# Fitting a nanobody to a patch of arginines and tryptophans

Arginine is charged and at home in water, while tryptophan and methionine offer broad, greasy surfaces. One site on a DUF5655 domain-containing protein from Sphingobacteriaceae crowds all three together with aspartates, mostly on loops. How does a binder cover such a patch without stranding polar groups away from water?

The target sequence: MKDRVIKNDWRTFDMPELCEVAKMNRALSKEEYQLLVCGFKPRDMDDRWFLYVQNDWVFLHRSWTGHCIFKLKLEVSSDNVILTDIHINRDSDQYRSVNLEADKDEVNSILTSLLGLIRSSFC

The starting nanobody: QVQLQESGGGLVQPGGSLRLSCAASGSMSNSLVAGWYRQAPGKQRELVAAIDAHGMTLYADSVKGRFTISRDNAKNTVYLQMNSLKPEDTAVYYCTAYDVILDASYWGQGTQVTVSS

In silico complex, binder last:
Amino acid sequence: MKDRVIKNDWRTFDMPELCEVAKMNRALSKEEYQLLVCGFKPRDMDDRWFLYVQNDWVFLHRSWTGHCIFKLKLEVSSDNVILTDIHINRDSDQYRSVNLEADKDEVNSILTSLLGLIRSSFC
Amino acid sequence: QVQLQESGGGLVQPGGSLRLSCAASGSMSNSLVAGWYRQAPGKQRELVAAIDAHGMTLYADSVKGRFTISRDNAKNTVYLQMNSLKPEDTAVYYCTAYDVILDASYWGQGTQVTVSS
């Protein structure tokens, strides 16, 4: 049995005031949501993301700087789970991208990869 | 570009201690995470410990409480203090670093640690 990852399991810094907010609207399956709320703590130097879920937000921190690069709003209902909004770090000292659509693609890729790793860890 | 040189390996009896050093040529930036991996004969390379520029550490379960990683940015050096050594700690220990911003990895050549009576 594995404990849920929480914010204090890693050193983190909050999303800076310089950030961009946009719509994400990614639906999650029930399984994906259950895996996501377990979170992900870096296992070695090659794992680049720390993920935790708190107060209906998904937080993605670069594991080895601690900076919050993305946070995503969860909306959970009886029928579905949706990541509705994305907040993106725009402090160029912490995150160099400035392209919103590339960032959305990157977040989707990160989530897909992390969900796979979380699934493997539980099995 | 960073070059890494390990030192401090050797032969030690069970229960003994060693301190490994990893000297970096060039600047250890605030985006660098550094650490130690080890590889015993016939086994896969495994994490021992890692430390980032802000002092966040990660240890393998097998070494927690016995090993301590530390970092001296002024000297561009990372240390691994290994206490209460056991025969299963016998391995080649590699210093490694990863630059989070440049997405670049660096490896030392390794230093042998042998724990035997």

All structures and binding effects here are model predictions, and experiments might show something different. Residues are numbered sequentially along each chain, with no antibody numbering scheme. Every swap is in the nanobody, whose binding loops are CDR1, CDR2 and CDR3, and each mutant is built from and compared with the best design so far.

## Around the target's Arg48 and Trp64

The first mutant changes Tyr98 to Trp in CDR3, where the tyrosine lies against target Arg48 and hydrogen-bonds to it. It ranks lower. No reliable binding pose emerges, so we can only guess that the larger ring fits poorly.

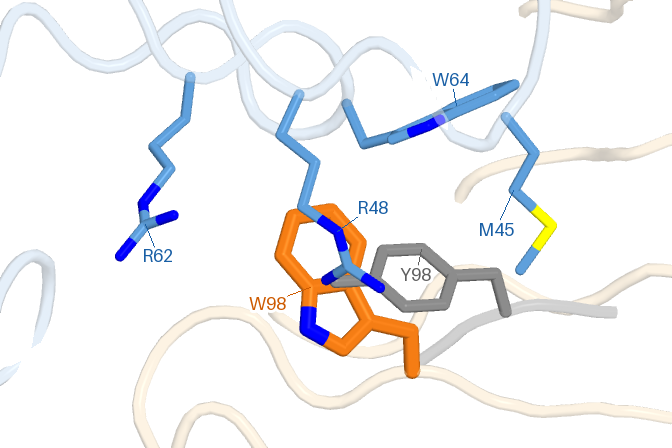
Tyr98 to Trp near target Met45, Arg48, Arg62 and Trp64, with the old side chain gray, the new one orange and target residues blue. Dashes in these pictures mark polar contacts in a single prediction; the text follows the consensus of the predictions, so the two can differ.

Next come Ala50 to Val in CDR2 and Val100 to Trp in CDR3. The alanine touches target Met45 and Trp64; Val100 touches target Arg62, Trp64 and Thr65, and its backbone hydrogen-bonds to that arginine. Predicted affinity decreases. The pose is uncertain, though added bulk at either position could crowd the target's Trp64.

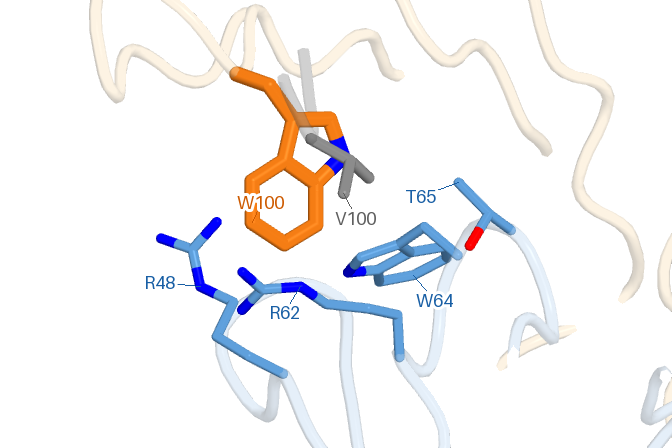
Val100 to Trp beside target Arg48, Arg62, Trp64 and Thr65.

Leu58 to Ala shortens a CDR2 side chain that rests on target Arg43, Asp44 and Trp64. The predicted effect is strongly negative. The mutant cannot be placed with confidence, which suggests that the leucine's packing helps seat the nanobody.

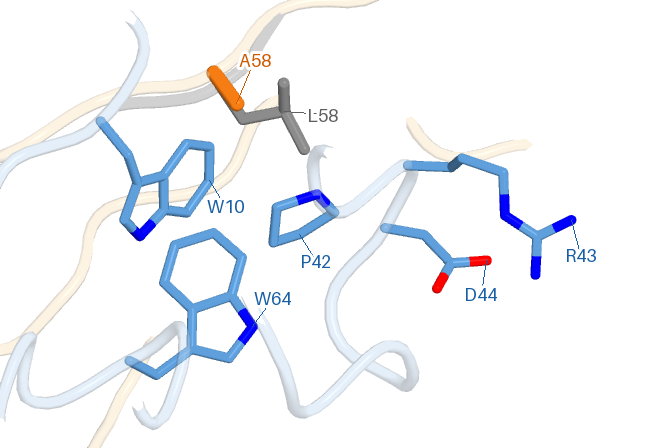
Leu58 to Ala, overlaid on the earlier pose, near target Arg43, Asp44 and Trp64.

Another mutant pairs Asp52 to Asn in CDR2 with Thr96 to Ile in CDR3. The old residues touch target Trp64 and Met45, respectively. This pair ranks lower. Without a dependable structure, it is unclear whether the lost charge or the larger, greasier side chain is responsible.

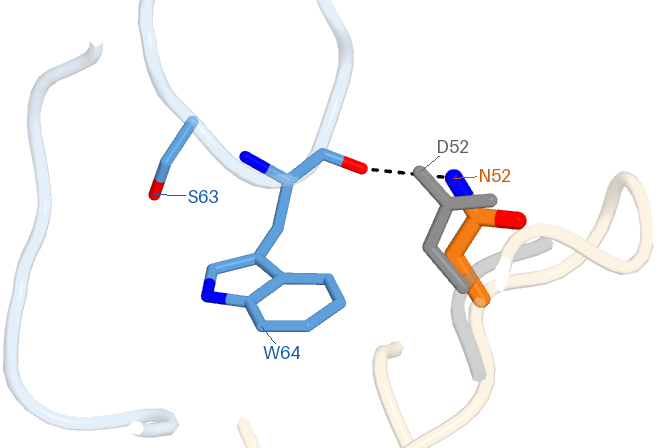
Asp52 to Asn beside target Ser63 and Trp64.

Gly55 to Lys and Leu58 to Lys add positive charge to CDR2. The glycine grazes target Arg11, while the leucine sits against target Arg43, Asp44 and Trp64. Predicted affinity decreases sharply. The geometry is unresolved, but lost leucine packing and repulsion from the arginines are both plausible. The starting nanobody remains the best design so far.

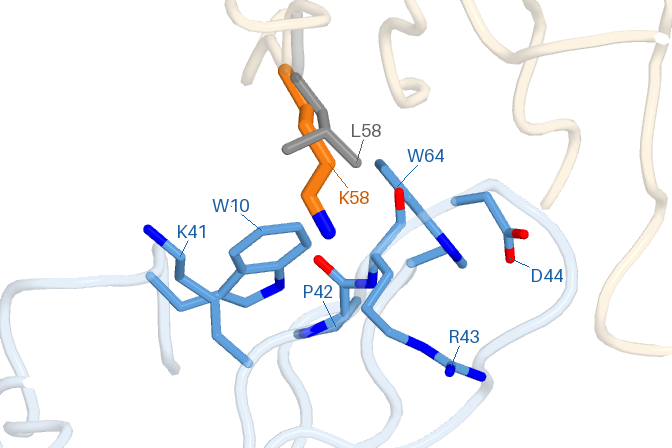
Leu58 to Lys, overlaid on the earlier pose, near target Trp10, Arg43, Asp44 and Trp64.

## The target's Arg62 and its neighbors

His54 to Tyr in CDR2 comes with Val100 to Asp. The histidine touches target Arg11 and Phe13, with a backbone hydrogen bond to the arginine, and the valine lies against target Arg62, Trp64 and Thr65. The mutant ranks higher, and both swaps carry forward.

The new Asp100 keeps the valine's contacts and adds a salt bridge to target Arg62, plus hydrogen bonds to the backbone of target Trp64 and Thr65. Tyr54 retains only the packing on target Arg11. A carboxylate seems well suited to this polar corner, although the gain belongs to the pair.

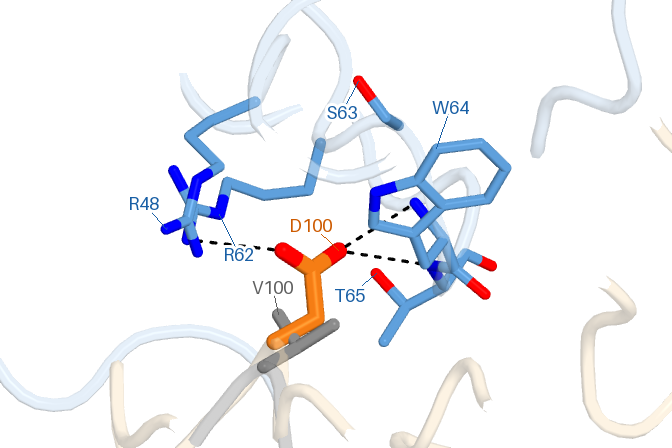
Val100 to Asp among target Arg48, Arg62, Trp64 and Thr65.

In CDR1, Val33 to Ala trims a residue that meets target Met45 and Trp64. The predicted effect is positive, so the alanine stays. It touches only Trp64 of those two, but the nanobody's Ala50, Tyr54 and Met56 pick up contacts with target Trp64, Phe13 and Arg11, respectively. A smaller side chain may let CDR2 settle closer.

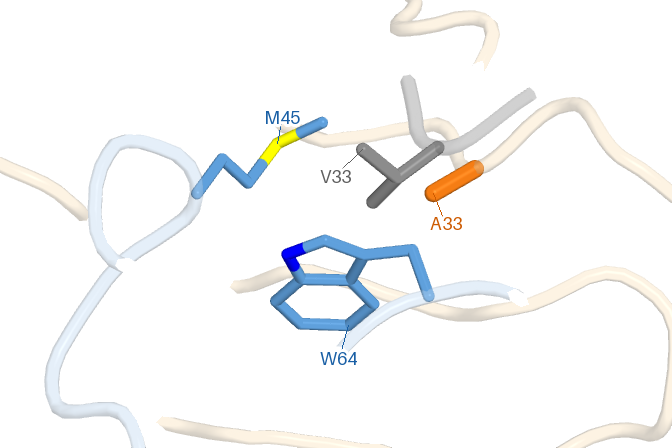
Val33 to Ala beside target Met45 and Trp64.

Asp100 to Phe and Ile101 to Tyr put aromatic rings into CDR3. The aspartate bonds with target Arg62, Trp64 and Thr65, and the isoleucine touches target Thr65 and Gln94. The mutant ranks far lower. Phe100 still lies against the target but makes none of the aspartate's polar bonds. Tyr101 reaches target Arg96 and hydrogen-bonds to the backbone of target Ser92, apparently too little to compensate.

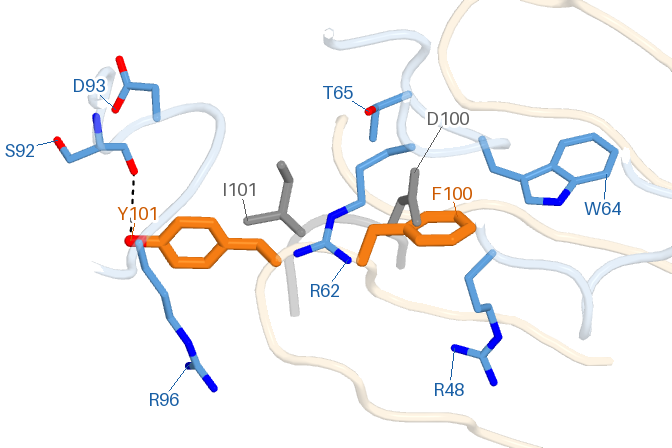
Asp100 to Phe and Ile101 to Tyr near target Arg62, Trp64, Thr65, Ser92 and Arg96.

The next mutant combines Ala34 to Asp, at a CDR1 position that only brushes target Met45, with Asp100 to Leu, which replaces the partner of target Arg62. Predicted affinity decreases greatly. Asp34 remains at the margin, and Leu100 merely rests on target Trp64 and Thr65. Leucine resembles aspartate in shape, so the missing carboxylate is a likely cause, though the new charge at 34 may also cost something.

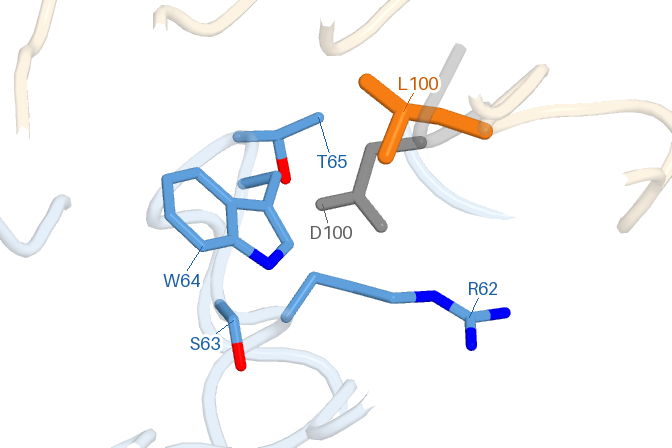
Asp100 to Leu beside target Arg62, Ser63, Trp64 and Thr65.

Asp100 to Leu is also paired with Ser105 to Lys, at a CDR3 position in faint contact with target Arg48. The predicted effect is large and negative. Lys105 forms a salt bridge with target Asp46, while Leu100 touches only target Trp64. A new ion pair elsewhere seems a poor substitute for the aspartate's network.

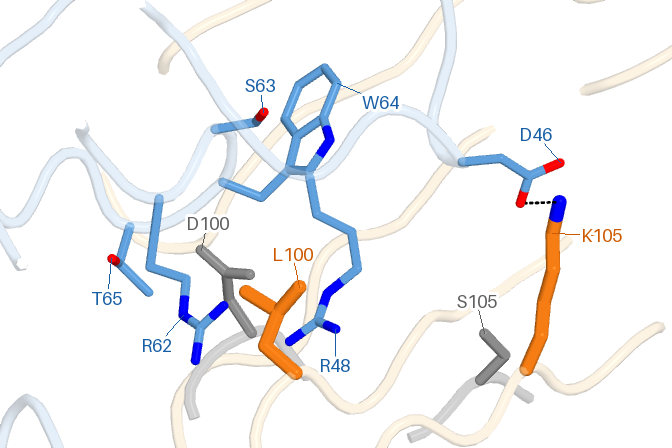
Asp100 to Leu and Ser105 to Lys near target Asp46, Arg48, Arg62 and Trp64.

## From the target's Arg11 across to Met45

Ser31 to Asn in CDR1 accompanies Asp52 to Asn. The serine skims target Thr65, and in the best design so far the aspartate forms a salt bridge with target Arg11. This mutant ranks lower. Neither asparagine makes much contact, and the nanobody's Tyr54, Met56 and Leu58 each lose some packing. Removing the salt bridge may loosen CDR2 as a whole.

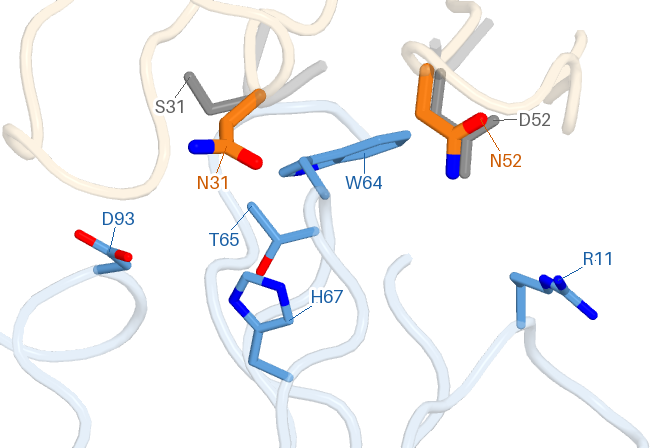
Asp52 to Asn and Ser31 to Asn near target Arg11, Trp64 and Thr65.

Tyr98 to Leu and Ile101 to Val both shrink CDR3 side chains. The tyrosine now lies against target Arg48 and Trp64 and hydrogen-bonds to target Arg62; the isoleucine touches target Thr65 and Gln94. Predicted affinity increases, and both swaps are kept.

Leu98 fits against target Met45, Arg48 and Trp64, while Val101 keeps the contact with target Gln94. Nearby, the nanobody's Asp103 gains a salt bridge to target Arg62 and its Leu102 reaches target Arg96, though a few other contacts lapse. Leucine may suit this greasy spot better than a ring does, which would also fit the earlier tryptophan result, but its effect cannot be separated from the valine's.

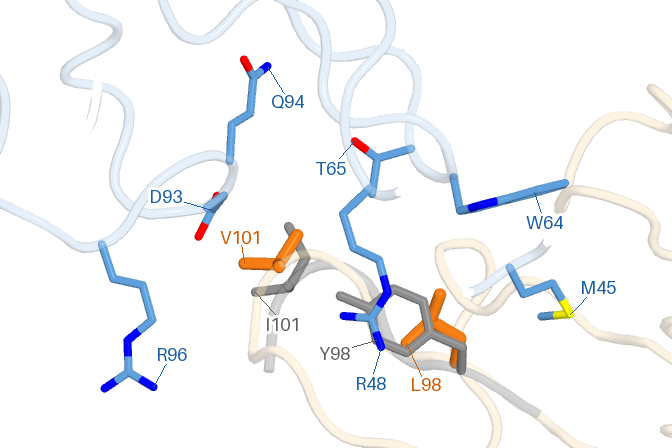
Tyr98 to Leu and Ile101 to Val near target Met45, Arg48, Trp64 and Gln94.

Leu58 to Phe changes a residue that by now touches target Trp10, Arg43 and Trp64. The mutant ranks much lower. Of these partners the ring keeps only Trp10, and the nanobody's Asp52 and Tyr54 lose their bonds to target Arg11. With alanine and lysine also faring badly here, the position seems to need leucine's size and shape as well as its greasiness.

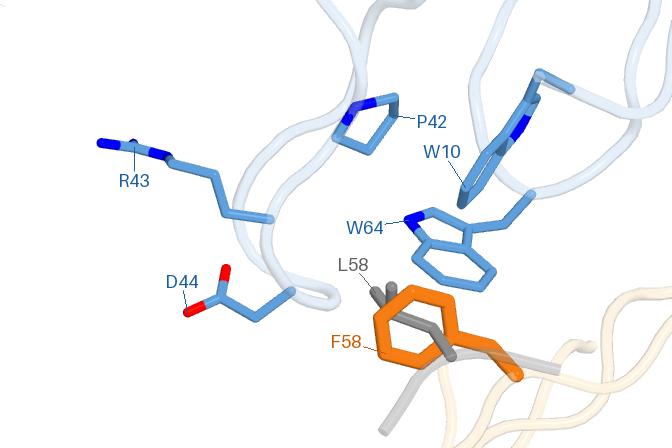
Leu58 to Phe among target Trp10, Arg43, Asp44 and Trp64.

Gly35 to Trp in CDR1 is joined by Ser105 to Ile. The old residues hardly reach target Met45 and Arg48, respectively. There is a steep decrease in predicted affinity. Both new side chains touch target Met45, and Trp35 also meets target Trp64, but the nanobody's Ala50 loses those same partners and its Asp52 loses the salt bridge. The extra bulk probably displaces a better arrangement.

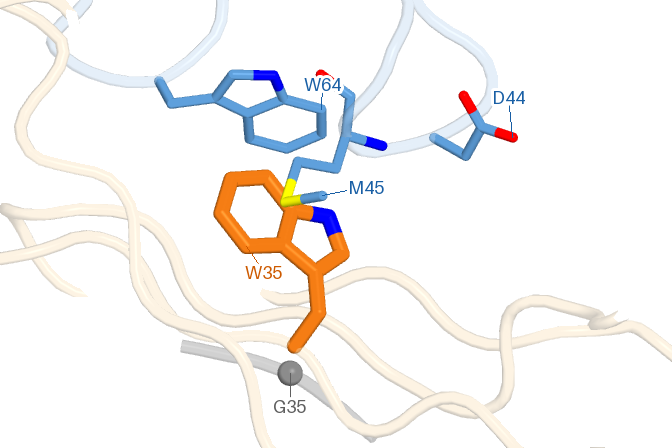
Gly35 to Trp beside target Asp44, Met45 and Trp64.

## CDR2 and the target's Trp10, Arg11 and Phe13

Asp52 to Thr replaces the salt-bridge partner of target Arg11, and in the same mutant Ser105 to Asn alters a glancing contact with target Arg48. The predicted effect is strongly negative. Asn105 stays peripheral, while Thr52 rests on target Trp64 and the nanobody's Tyr54 and Leu58 lose packing. As with asparagine, a neutral residue at 52 seems less able to hold CDR2 in place.

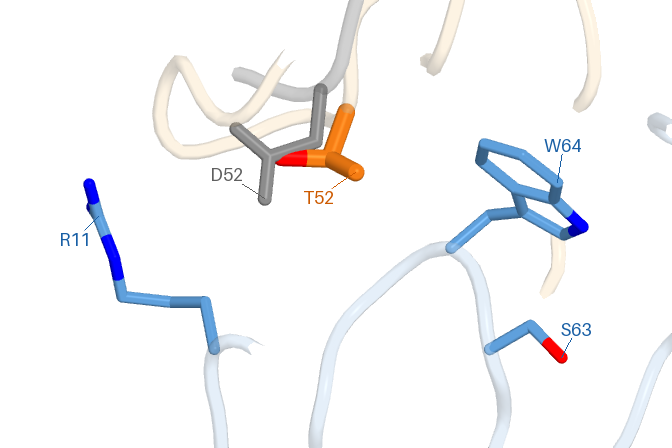
Asp52 to Thr near target Arg11, Ser63 and Trp64.

Tyr54 to Val and Met56 to Tyr move an aromatic ring along CDR2. The old tyrosine touches target Arg11 and Phe13, with a backbone hydrogen bond to the arginine, and the methionine covers target Trp10 and Arg11. This combination ranks far lower. Val54 finds no lasting contact, and Tyr56 touches only target Arg11. Leaving the target's Trp10 and Phe13 less covered may explain the drop.

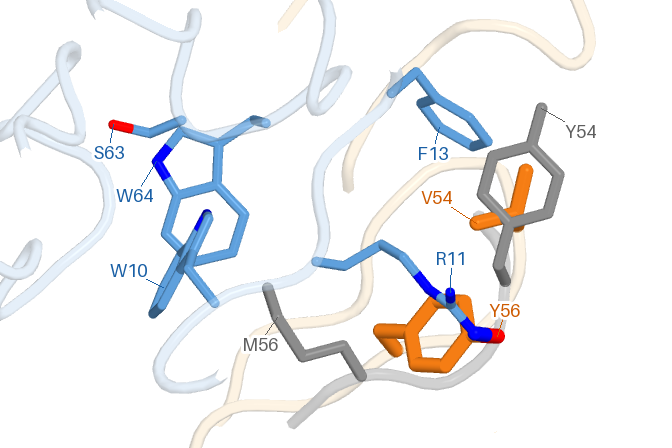
Tyr54 to Val and Met56 to Tyr beside target Trp10, Arg11 and Phe13.

Ala33 to Trp and Met56 to Trp enlarge two side chains, one facing target Trp64 and the other target Trp10 and Arg11. Predicted affinity decreases markedly. There is no trustworthy pose to inspect. Crowding at 33 would agree with the advantage of alanine over valine, but either tryptophan could be responsible.

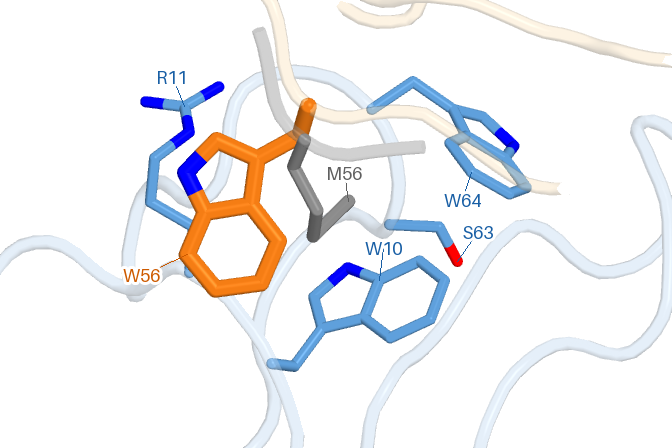
Met56 to Trp near target Trp10, Arg11 and Trp64.

## The whole interface

The best design overall carries Val33 to Ala, His54 to Tyr, Tyr98 to Leu, Val100 to Asp and Ile101 to Val. It ranks far higher than the starting nanobody, and its interface is predicted with confidence.

Its sequence: QVQLQESGGGLVQPGGSLRLSCAASGSMSNSLAAGWYRQAPGKQRELVAAIDAYGMTLYADSVKGRFTISRDNAKNTVYLQMNSLKPEDTAVYYCTALDDVLDASYWGQGTQVTVSS

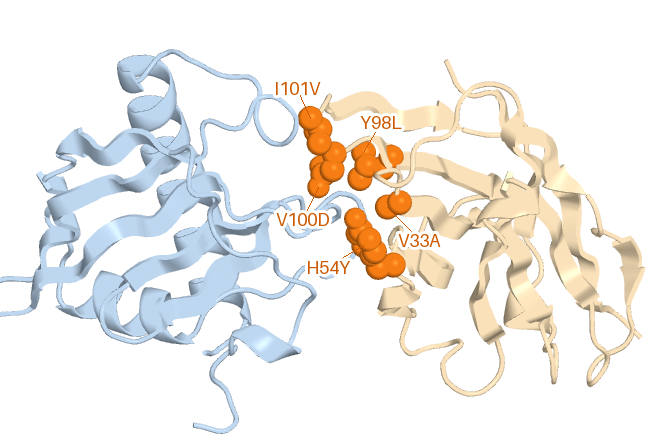
The final complex, with the target pale blue, the nanobody pale orange and the changed side chains as orange spheres.

The predictions favor a binder that meets this target's arginines with carboxylates. The nanobody's Asp100 and Asp103 pair with target Arg48 and Arg62, and its Asp52 pairs with target Arg11. Every mutant that removes Asp52 or Asp100 ranks lower, although each also carries a second swap.

Around the target's Met45 and Trp64, the predictions favor modest, nonaromatic side chains at nanobody positions 33, 58 and 98. Single swaps support Ala33 and Leu58, while Leu98 improves the design as part of a pair. The nanobody's unchanged Tyr37, Ala50 and Thr96 complete the packing around target Met45, and its Tyr54 and Met56 cover target Trp10, Arg11 and Phe13.

The changes to avoid, by these predictions, are neutralizing the aspartates at 52 and 100, replacing Leu58, and pushing large rings into the center of the interface. Every mutant that adds a tryptophan ranks lower, even when that ring makes new contacts of its own.